Side-chain changes in a nanobody designed against muconolactone Delta-isomerase

Target, muconolactone Delta-isomerase from Actinomycetes: MRFHVRMDVHLPPDLDPQTRDDLITTEKAYSQDLQRAGKWPHIWRIVGEYANFSVLDVESNDELHQILSALPLFPYMKIHVTPLATHPSDVNASP

Starting nanobody (VHH), numbered sequentially along the chain: QVQLQESGGGLVQPGGSLRLSCAASGLSGRVLRESWYRQAPGKERELVATTTLLGIYTQYADSVKGRFTISRDNAKNTVSLQMNSLKPEDTAVYYCNLLTIDGKRAEHYWGQGTQVTVSS

Backbone model:
């Protein structure tokens, strides 16, 4: 099942710089493992914002929620989820 | 109240091995990252090893790669550092560190340290 996910990140302004860097490094490692596992096939920087557009490919709504809520930065995120289906105009779609 | 207790330090000959352990109690929220640091006399504290999510992300200082292994036992809520092929330059106080998050509050917690001395 595929989901478009927008994640907007709002870090506390007074977060200790070392703690901030450690959180960001930990978040990156978590995301990269899921990307390598095929569960997070696309992630893009939204230009000019500390935010991303992503596509996640998972087995259920529960799996998606578990992945998102386990993100190190989850407490600082506003997340919008849009479920996706196969579009019949996709050149890779089966007839 | 969070408490970290290191154990397993001591005196060992060059080429020997030690296993350090860090037990955590009183944690709230989630542990995001577990690390071992060390500080030798007259030197700055340095990162030795770090791990996340049952070892999914693991990093080592160049000086210890291939000799040290960080691991976590989720059943015991402990993190360990296996130190092999120890050298005199590994002599330091070793500190356990946890990065946690509870709600929006991210915190580092430190143990009191355990002495490791490598000497013939």

All structures and binding effects described here are computed predictions, not measurements.

Trial 1. Next to the starting design, the p.Leu32Tyr + p.Ile56Tyr + p.Ala106Trp variant is predicted to bind far worse, and it is dropped. Originally, binder Leu32 (CDR1) rests on target Pro72, Ile56 (CDR2) on target Asp33, and Ala106 (CDR3) on target Leu23. The variant cannot be placed reliably on the target. The added aromatic bulk may crowd the interface, but no single change can be blamed.

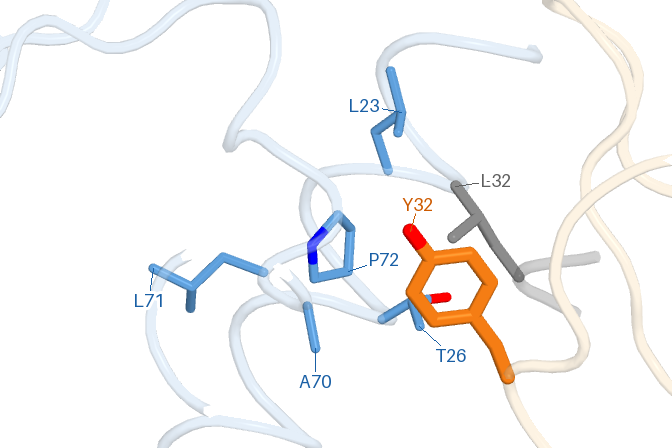
The p.Leu32Tyr change, with the old side chain in gray, the new one in orange, and target residues including Ala70, Leu71 and Pro72 in blue. In every panel, a dashed line is a polar contact in that particular model; the text follows the consensus of the predictions, so the two can differ.

Trial 2. Once p.Thr52Ile + p.His108Lys is introduced, the nanobody is predicted to bind more tightly, and this variant becomes the working design. In CDR2, Thr52 only grazes target Thr26, whereas Ile52 packs against it. In CDR3, Lys108 replaces the histidine's hydrogen bond to target Asp22 with a salt bridge and also reaches target Gln18. Fuller packing, a dependable positive charge or both may outweigh the lost contacts of binder Arg30 with target Leu71 and binder Ile56 with target Asp33.

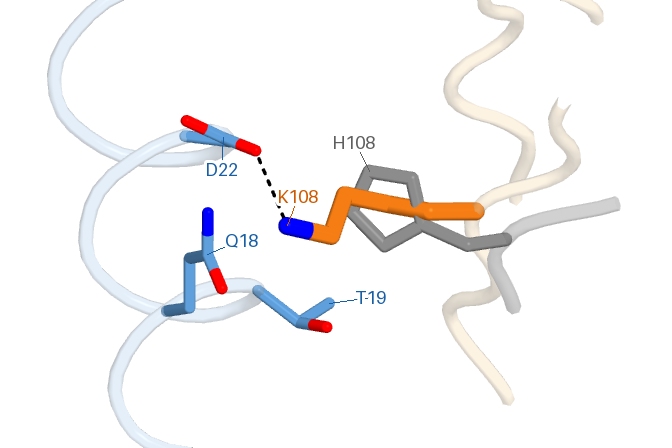
The p.His108Lys change beside target Gln18, Thr19 and Asp22.

Trial 3. Grafting p.Leu99Tyr + p.Lys104Met onto the working design greatly loosens its predicted grip, and neither change is kept. In CDR3, Leu99 lies against target Asp22 and Leu23, while Lys104 leans on target Tyr76 and hydrogen-bonds to it through its own backbone. No dependable complex emerges, so the possible costs of burying a hydroxyl or removing a charge remain conjecture.

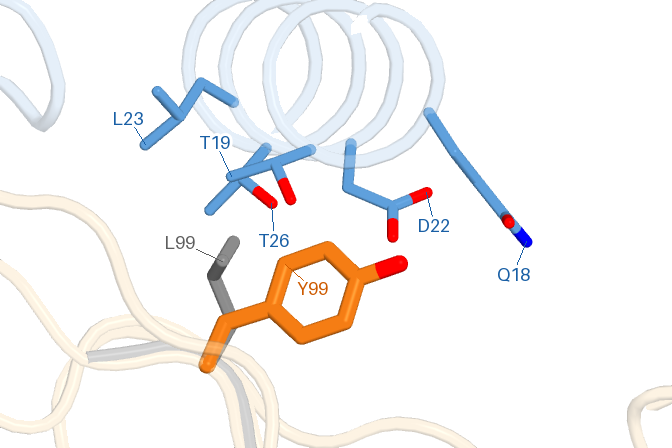
The p.Leu99Tyr change, overlaid on the working design's pose, near target Asp22, Leu23 and Thr26.

Trial 4. Compared with the working design, the p.Leu99Phe + p.Lys104Arg + p.Lys108His variant is computed to bind far worse and is discarded. Its position on the target is uncertain. Histidine, mostly neutral, would probably give up the salt bridge from binder Lys108 to target Asp22. However, the starting design docks with His108, so that loss alone does not readily explain so large a drop.

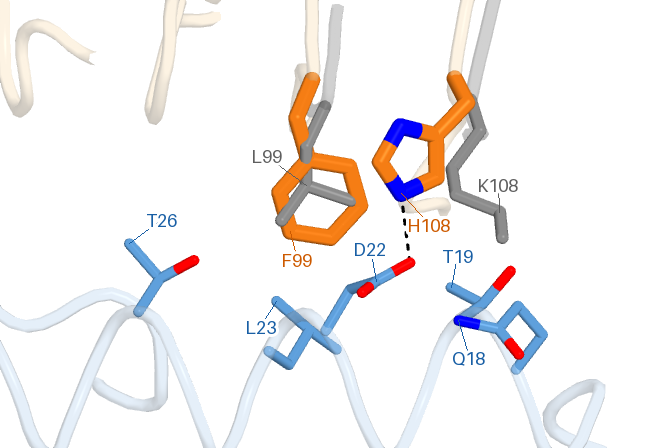
The p.Leu99Phe + p.Lys108His changes with target Thr19, Asp22 and Leu23.

Trial 5. With p.Leu54Gly + p.Lys104Arg in place, the nanobody is expected to bind more tightly, and both changes are carried forward. Binder Arg104 keeps the lysine's contacts with target Tyr76 and adds a hydrogen bond to the backbone of target Pro75, a role suited to its guanidinium group. Binder position 54 makes no lasting contact before or after, although nearby Ile56 regains target Asp33. The new bond is a plausible source of the gain, but glycine may also help CDR2 settle.

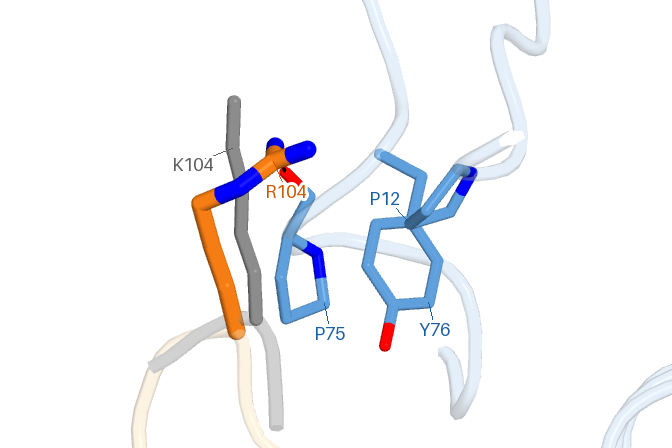
The p.Lys104Arg change beside target Pro12, Pro75 and Tyr76.

Trial 6. Adding p.Leu53Gln + p.Leu99His + p.Gly103Ser to the working design sharply weakens its modelled hold, and the set is rejected. Beforehand, binder Leu53 sits against target Thr26 and Tyr30, Leu99 meets target Asp22 and Leu23, and Gly103 brushes target Pro75. Making both leucines polar may undermine hydrophobic packing along the target helix, though there is no trustworthy structure in which to check this.

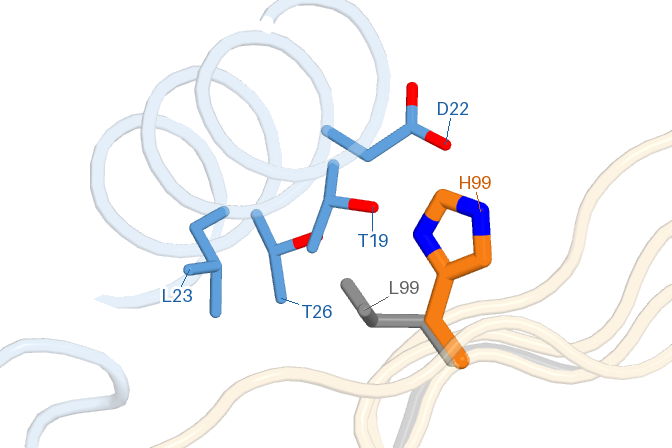
The p.Leu99His change, overlaid on the working design's pose, near target Thr19, Asp22 and Leu23.

Trial 7. Next to the working design, the p.Arg30Val + p.Lys108Arg variant is predicted to bind worse and is set aside. Binder Arg108 preserves the salt bridge to target Asp22 and gains a hydrogen bond to target Gln18. In CDR1, however, Val30 loses the arginine's packing on target Ala70 and its hydrogen bond to that residue's backbone. Valine's side chain is short and cannot donate such a bond, making it the likelier cause.

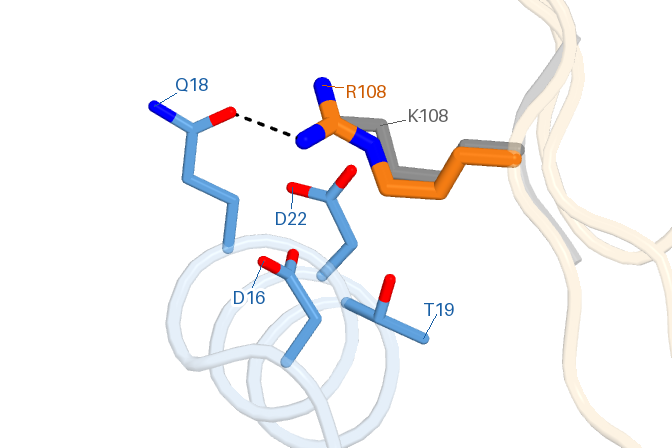
The p.Lys108Arg change with target Gln18, Thr19 and Asp22.

Trial 8. Once p.Arg33Asn + p.Ile56Phe + p.Ala106Asn is introduced, predicted binding is much looser, and the working design stands. Binder Arg33 normally forms a salt bridge with target Asp22 and hydrogen bonds with target Thr25 and Thr26. Binder Ile56 contacts target Tyr30 and Asp33, and binder Ala106 touches target Leu23. The variant finds no clear binding mode. Asparagine cannot supply the charge at 33 and may be too polar at 106, but these effects cannot be separated from that of Phe56.

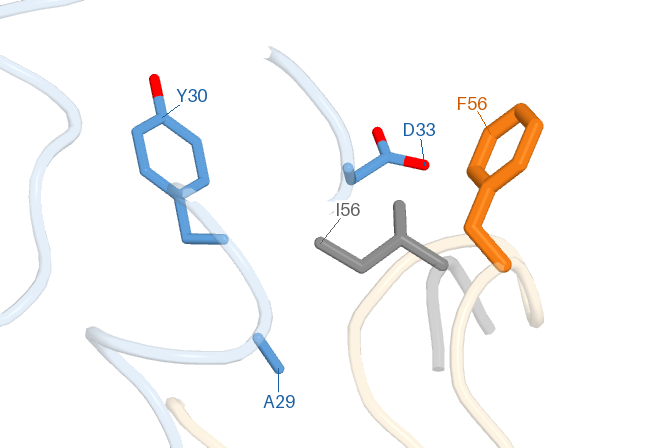
The p.Ile56Phe change, overlaid on the working design's pose, near target Ala29, Tyr30 and Asp33.

Trial 9. Grafting p.Arg30Lys + p.Leu99Val + p.Gly103Asn onto the working design greatly loosens its computed grip, so none is retained. The nanobody docks differently. Its Lys30 only skims target Ala70, without the arginine's hydrogen bond, and its Val99 leaves target Asp22 and Leu23 for a faint contact with Thr26. Binder Asn103 has no stable partner. The shorter side chains at 30 and 99 may be unable to anchor the earlier orientation.

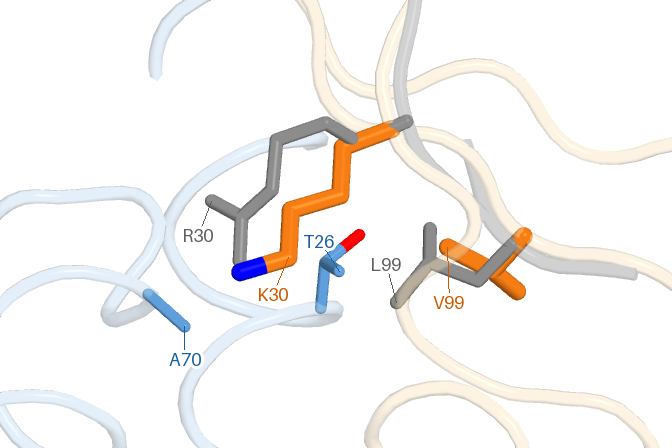
The p.Leu99Val + p.Arg30Lys changes, with the earlier binder overlaid on the new pose, near target Thr26 and Ala70.

Trial 10. Relative to the working design, the p.Glu34Met + p.Leu99Phe + p.Ala106Pro variant is predicted to bind better, and it takes over. Binder Phe99 retains target Asp22 and Leu23 and extends to Thr19, while binder Pro106 spreads from target Leu23 to Leu15 and Thr19. Binder position 34 has no steady contact in either form. Among other shifts, binder Arg30 recovers its bond to the target Leu71 backbone, and binder Ile52 replaces Leu53 against target Tyr30. Broader nonpolar packing by CDR3 probably contributes. Since Phe99 also appears in trial 4, its value may depend on the accompanying residues.

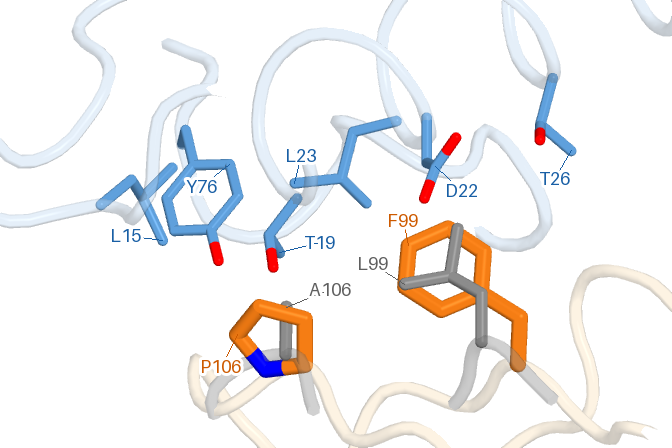
The p.Leu99Phe + p.Ala106Pro changes with target Leu15, Thr19, Asp22 and Leu23.

Trial 11. With p.Arg30Tyr + p.Phe99Lys + p.Arg104Met in place, the nanobody is expected to bind far more loosely, and the variant is dropped. It has no reliable docked structure. The changes remove the arginines that bond to the target backbone at Ala70, Leu71 and Pro75, and put a charge where binder Phe99 meets target Leu23. Any of these could be costly.

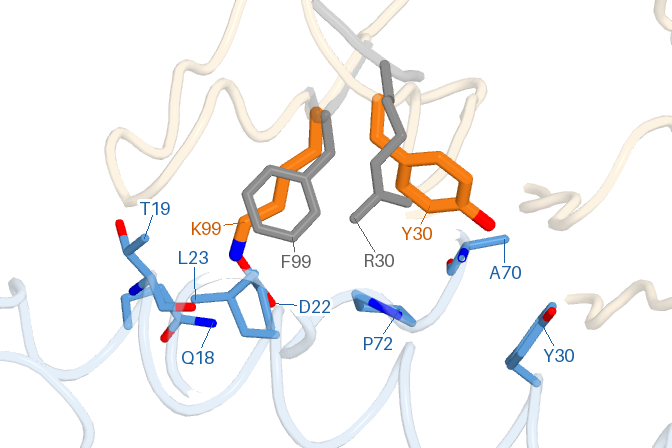
The p.Arg30Tyr + p.Phe99Lys changes, overlaid on the working design's pose, near target Asp22, Leu23, Ala70 and Pro72.

Trial 12. Adding p.Leu32His + p.Ile52Tyr to the working design weakens its predicted hold, and the pair is not kept. Binder His32 retains target Pro72, reaches Thr26 and Tyr30, and bonds to the Ala70 backbone. Meanwhile, binder Arg30 trades its bonds to target Ala70 and Leu71 for the Ser69 backbone. Binder Tyr52 lacks the isoleucine's contact with target Tyr30, which binder Leu53 picks up. The new contacts may therefore displace more useful ones.

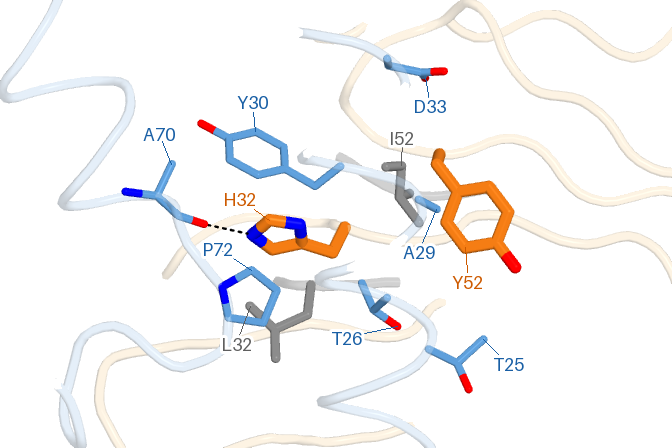
The p.Leu32His + p.Ile52Tyr changes with target Thr26, Ala29, Tyr30, Ala70 and Pro72.

Trial 13. Next to the working design, the p.Gly54Leu + p.Arg104Lys variant is computed to bind worse and is rejected. In this reversal of trial 5, binder Leu54 gains packing against target Tyr30 and Ala70, while binder Lys104 loses the hydrogen bond to the target Pro75 backbone. The result is consistent with that bond mattering, although the two positions again change together.

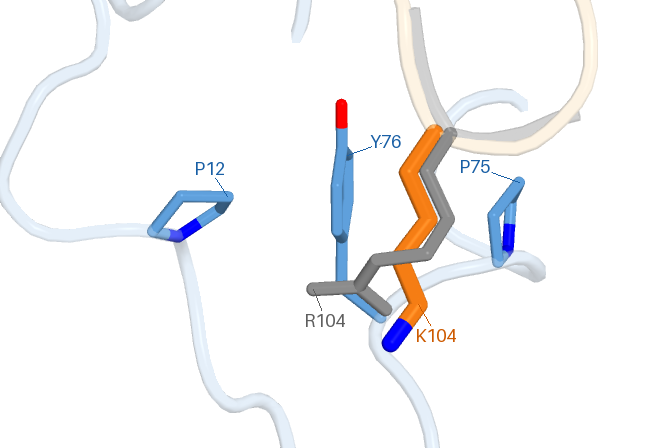
The p.Arg104Lys change beside target Pro12, Pro75 and Tyr76.

Trial 14. Once p.Ile56Val + p.Gly103His is introduced, the nanobody is predicted to bind about as before, so the working design is unchanged. Binder residue 56 bonds to target Asp33 through its own backbone, which valine does as readily as isoleucine. Binder His103, like the glycine, hardly meets target Pro75. Neither side chain appears to contribute much in this pose.

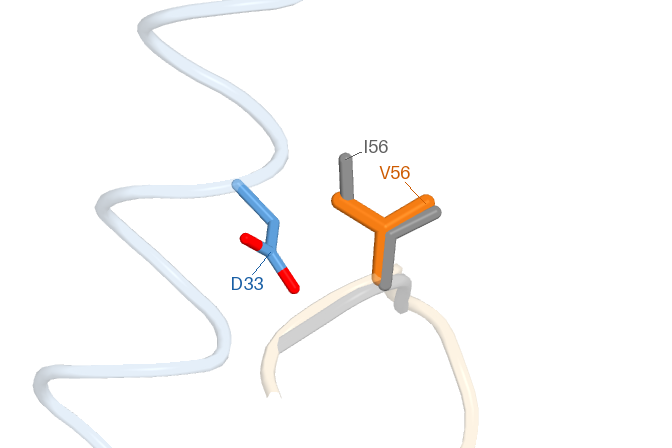
The p.Ile56Val change beside target Asp33.

Trial 15. Grafting p.Arg105Lys + p.Pro106Phe onto the working design greatly loosens its modelled grip, and both are discarded. Binder Arg105 has only a glancing contact with target Tyr76, whereas binder Pro106 nestles against target Leu15, Thr19 and Leu23. The variant cannot be positioned with confidence. Phenylalanine is the stronger suspect because it adds bulk and removes proline's backbone constraint, and Trp106 likewise features in the poor result of trial 1.

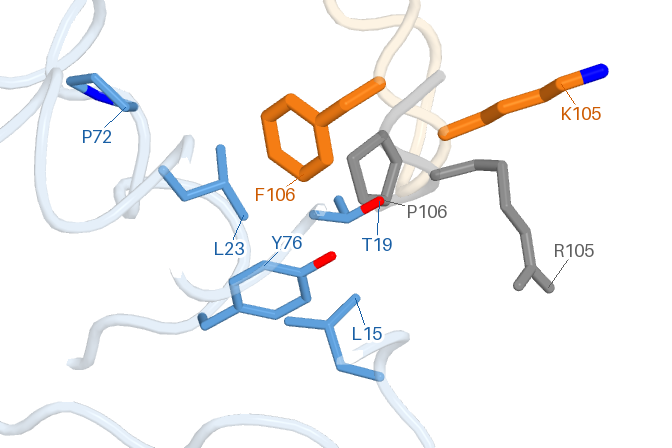
The p.Pro106Phe + p.Arg105Lys changes with target Leu15, Thr19, Leu23 and Tyr76.

Trial 16. Compared with the working design, the p.Arg30Lys + p.Gly55Val variant is predicted to bind worse and is not retained. Binder Lys30 bonds to the target backbone at Ser69 instead of Ala70 and Leu71. Binder Val55 gains packing on target Tyr30, Asp33 and Leu34, but binder Ile52 loses target Ala29, and the backbone of binder Tyr57 no longer bonds to target Asp33. Either losing the arginine or disturbing CDR2 could account for the decline.

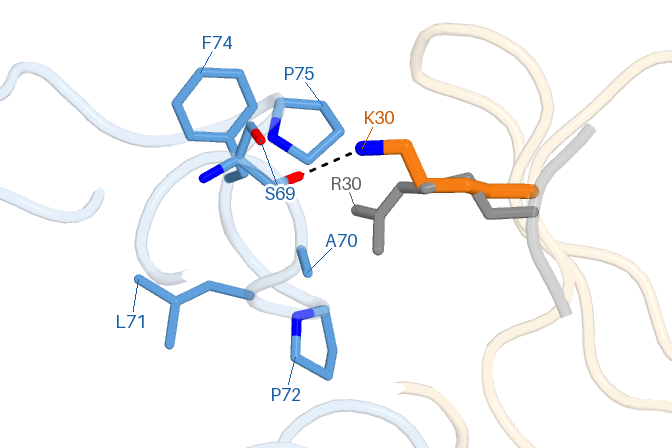
The p.Arg30Lys change with target Ser69, Ala70 and Leu71.

The best design overall comes from trial 10 and carries p.Glu34Met + p.Thr52Ile + p.Leu54Gly + p.Leu99Phe + p.Lys104Arg + p.Ala106Pro + p.His108Lys. It is predicted to bind far better than the starting nanobody, with a confidently modelled interface.

Final nanobody: QVQLQESGGGLVQPGGSLRLSCAASGLSGRVLRMSWYRQAPGKERELVATTILGGIYTQYADSVKGRFTISRDNAKNTVSLQMNSLKPEDTAVYYCNLFTIDGRRPEKYWGQGTQVTVSS

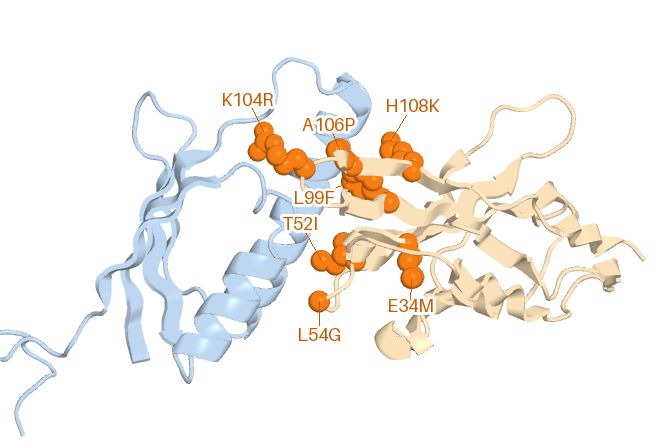
The whole final complex, with the target in pale blue, the binder in pale orange, and side chains that differ from the start as orange spheres.

The predictions favor a binder that covers the target helix from Thr19 to Tyr30 with nonpolar side chains and meets target Asp22 with positive charges, supplied by binder Arg33 and Lys108. The preferred packing combines a large hydrophobic residue at binder position 99 (Phe) with a compact one at 106 (Pro) around target Thr19 and Leu23. Further along, binder Ile52 covers target Thr26, Ala29 and Tyr30, while the backbones of binder residues 56 and 57 bond to target Asp33, with glycines retained at binder positions 54 and 55.

From target Ala70 to Tyr76, the models favor arginines at binder positions 30 and 104 as hydrogen-bond donors to the target backbone. Nonpolar packing supports them, with binder Leu32 on target Pro72 and binder Ile101 on target Pro75 and Tyr76.

The predictions disfavor variants that replace binder Arg30, Arg33 or Arg104, put a polar, charged or smaller residue at 99, or put a bulky or polar one at 106. Extra contacts at binder positions 32 or 55 also appear unhelpful when existing hydrogen bonds are lost alongside them. Because every trial combines changes, each of these preferences is an inference from the combinations tried.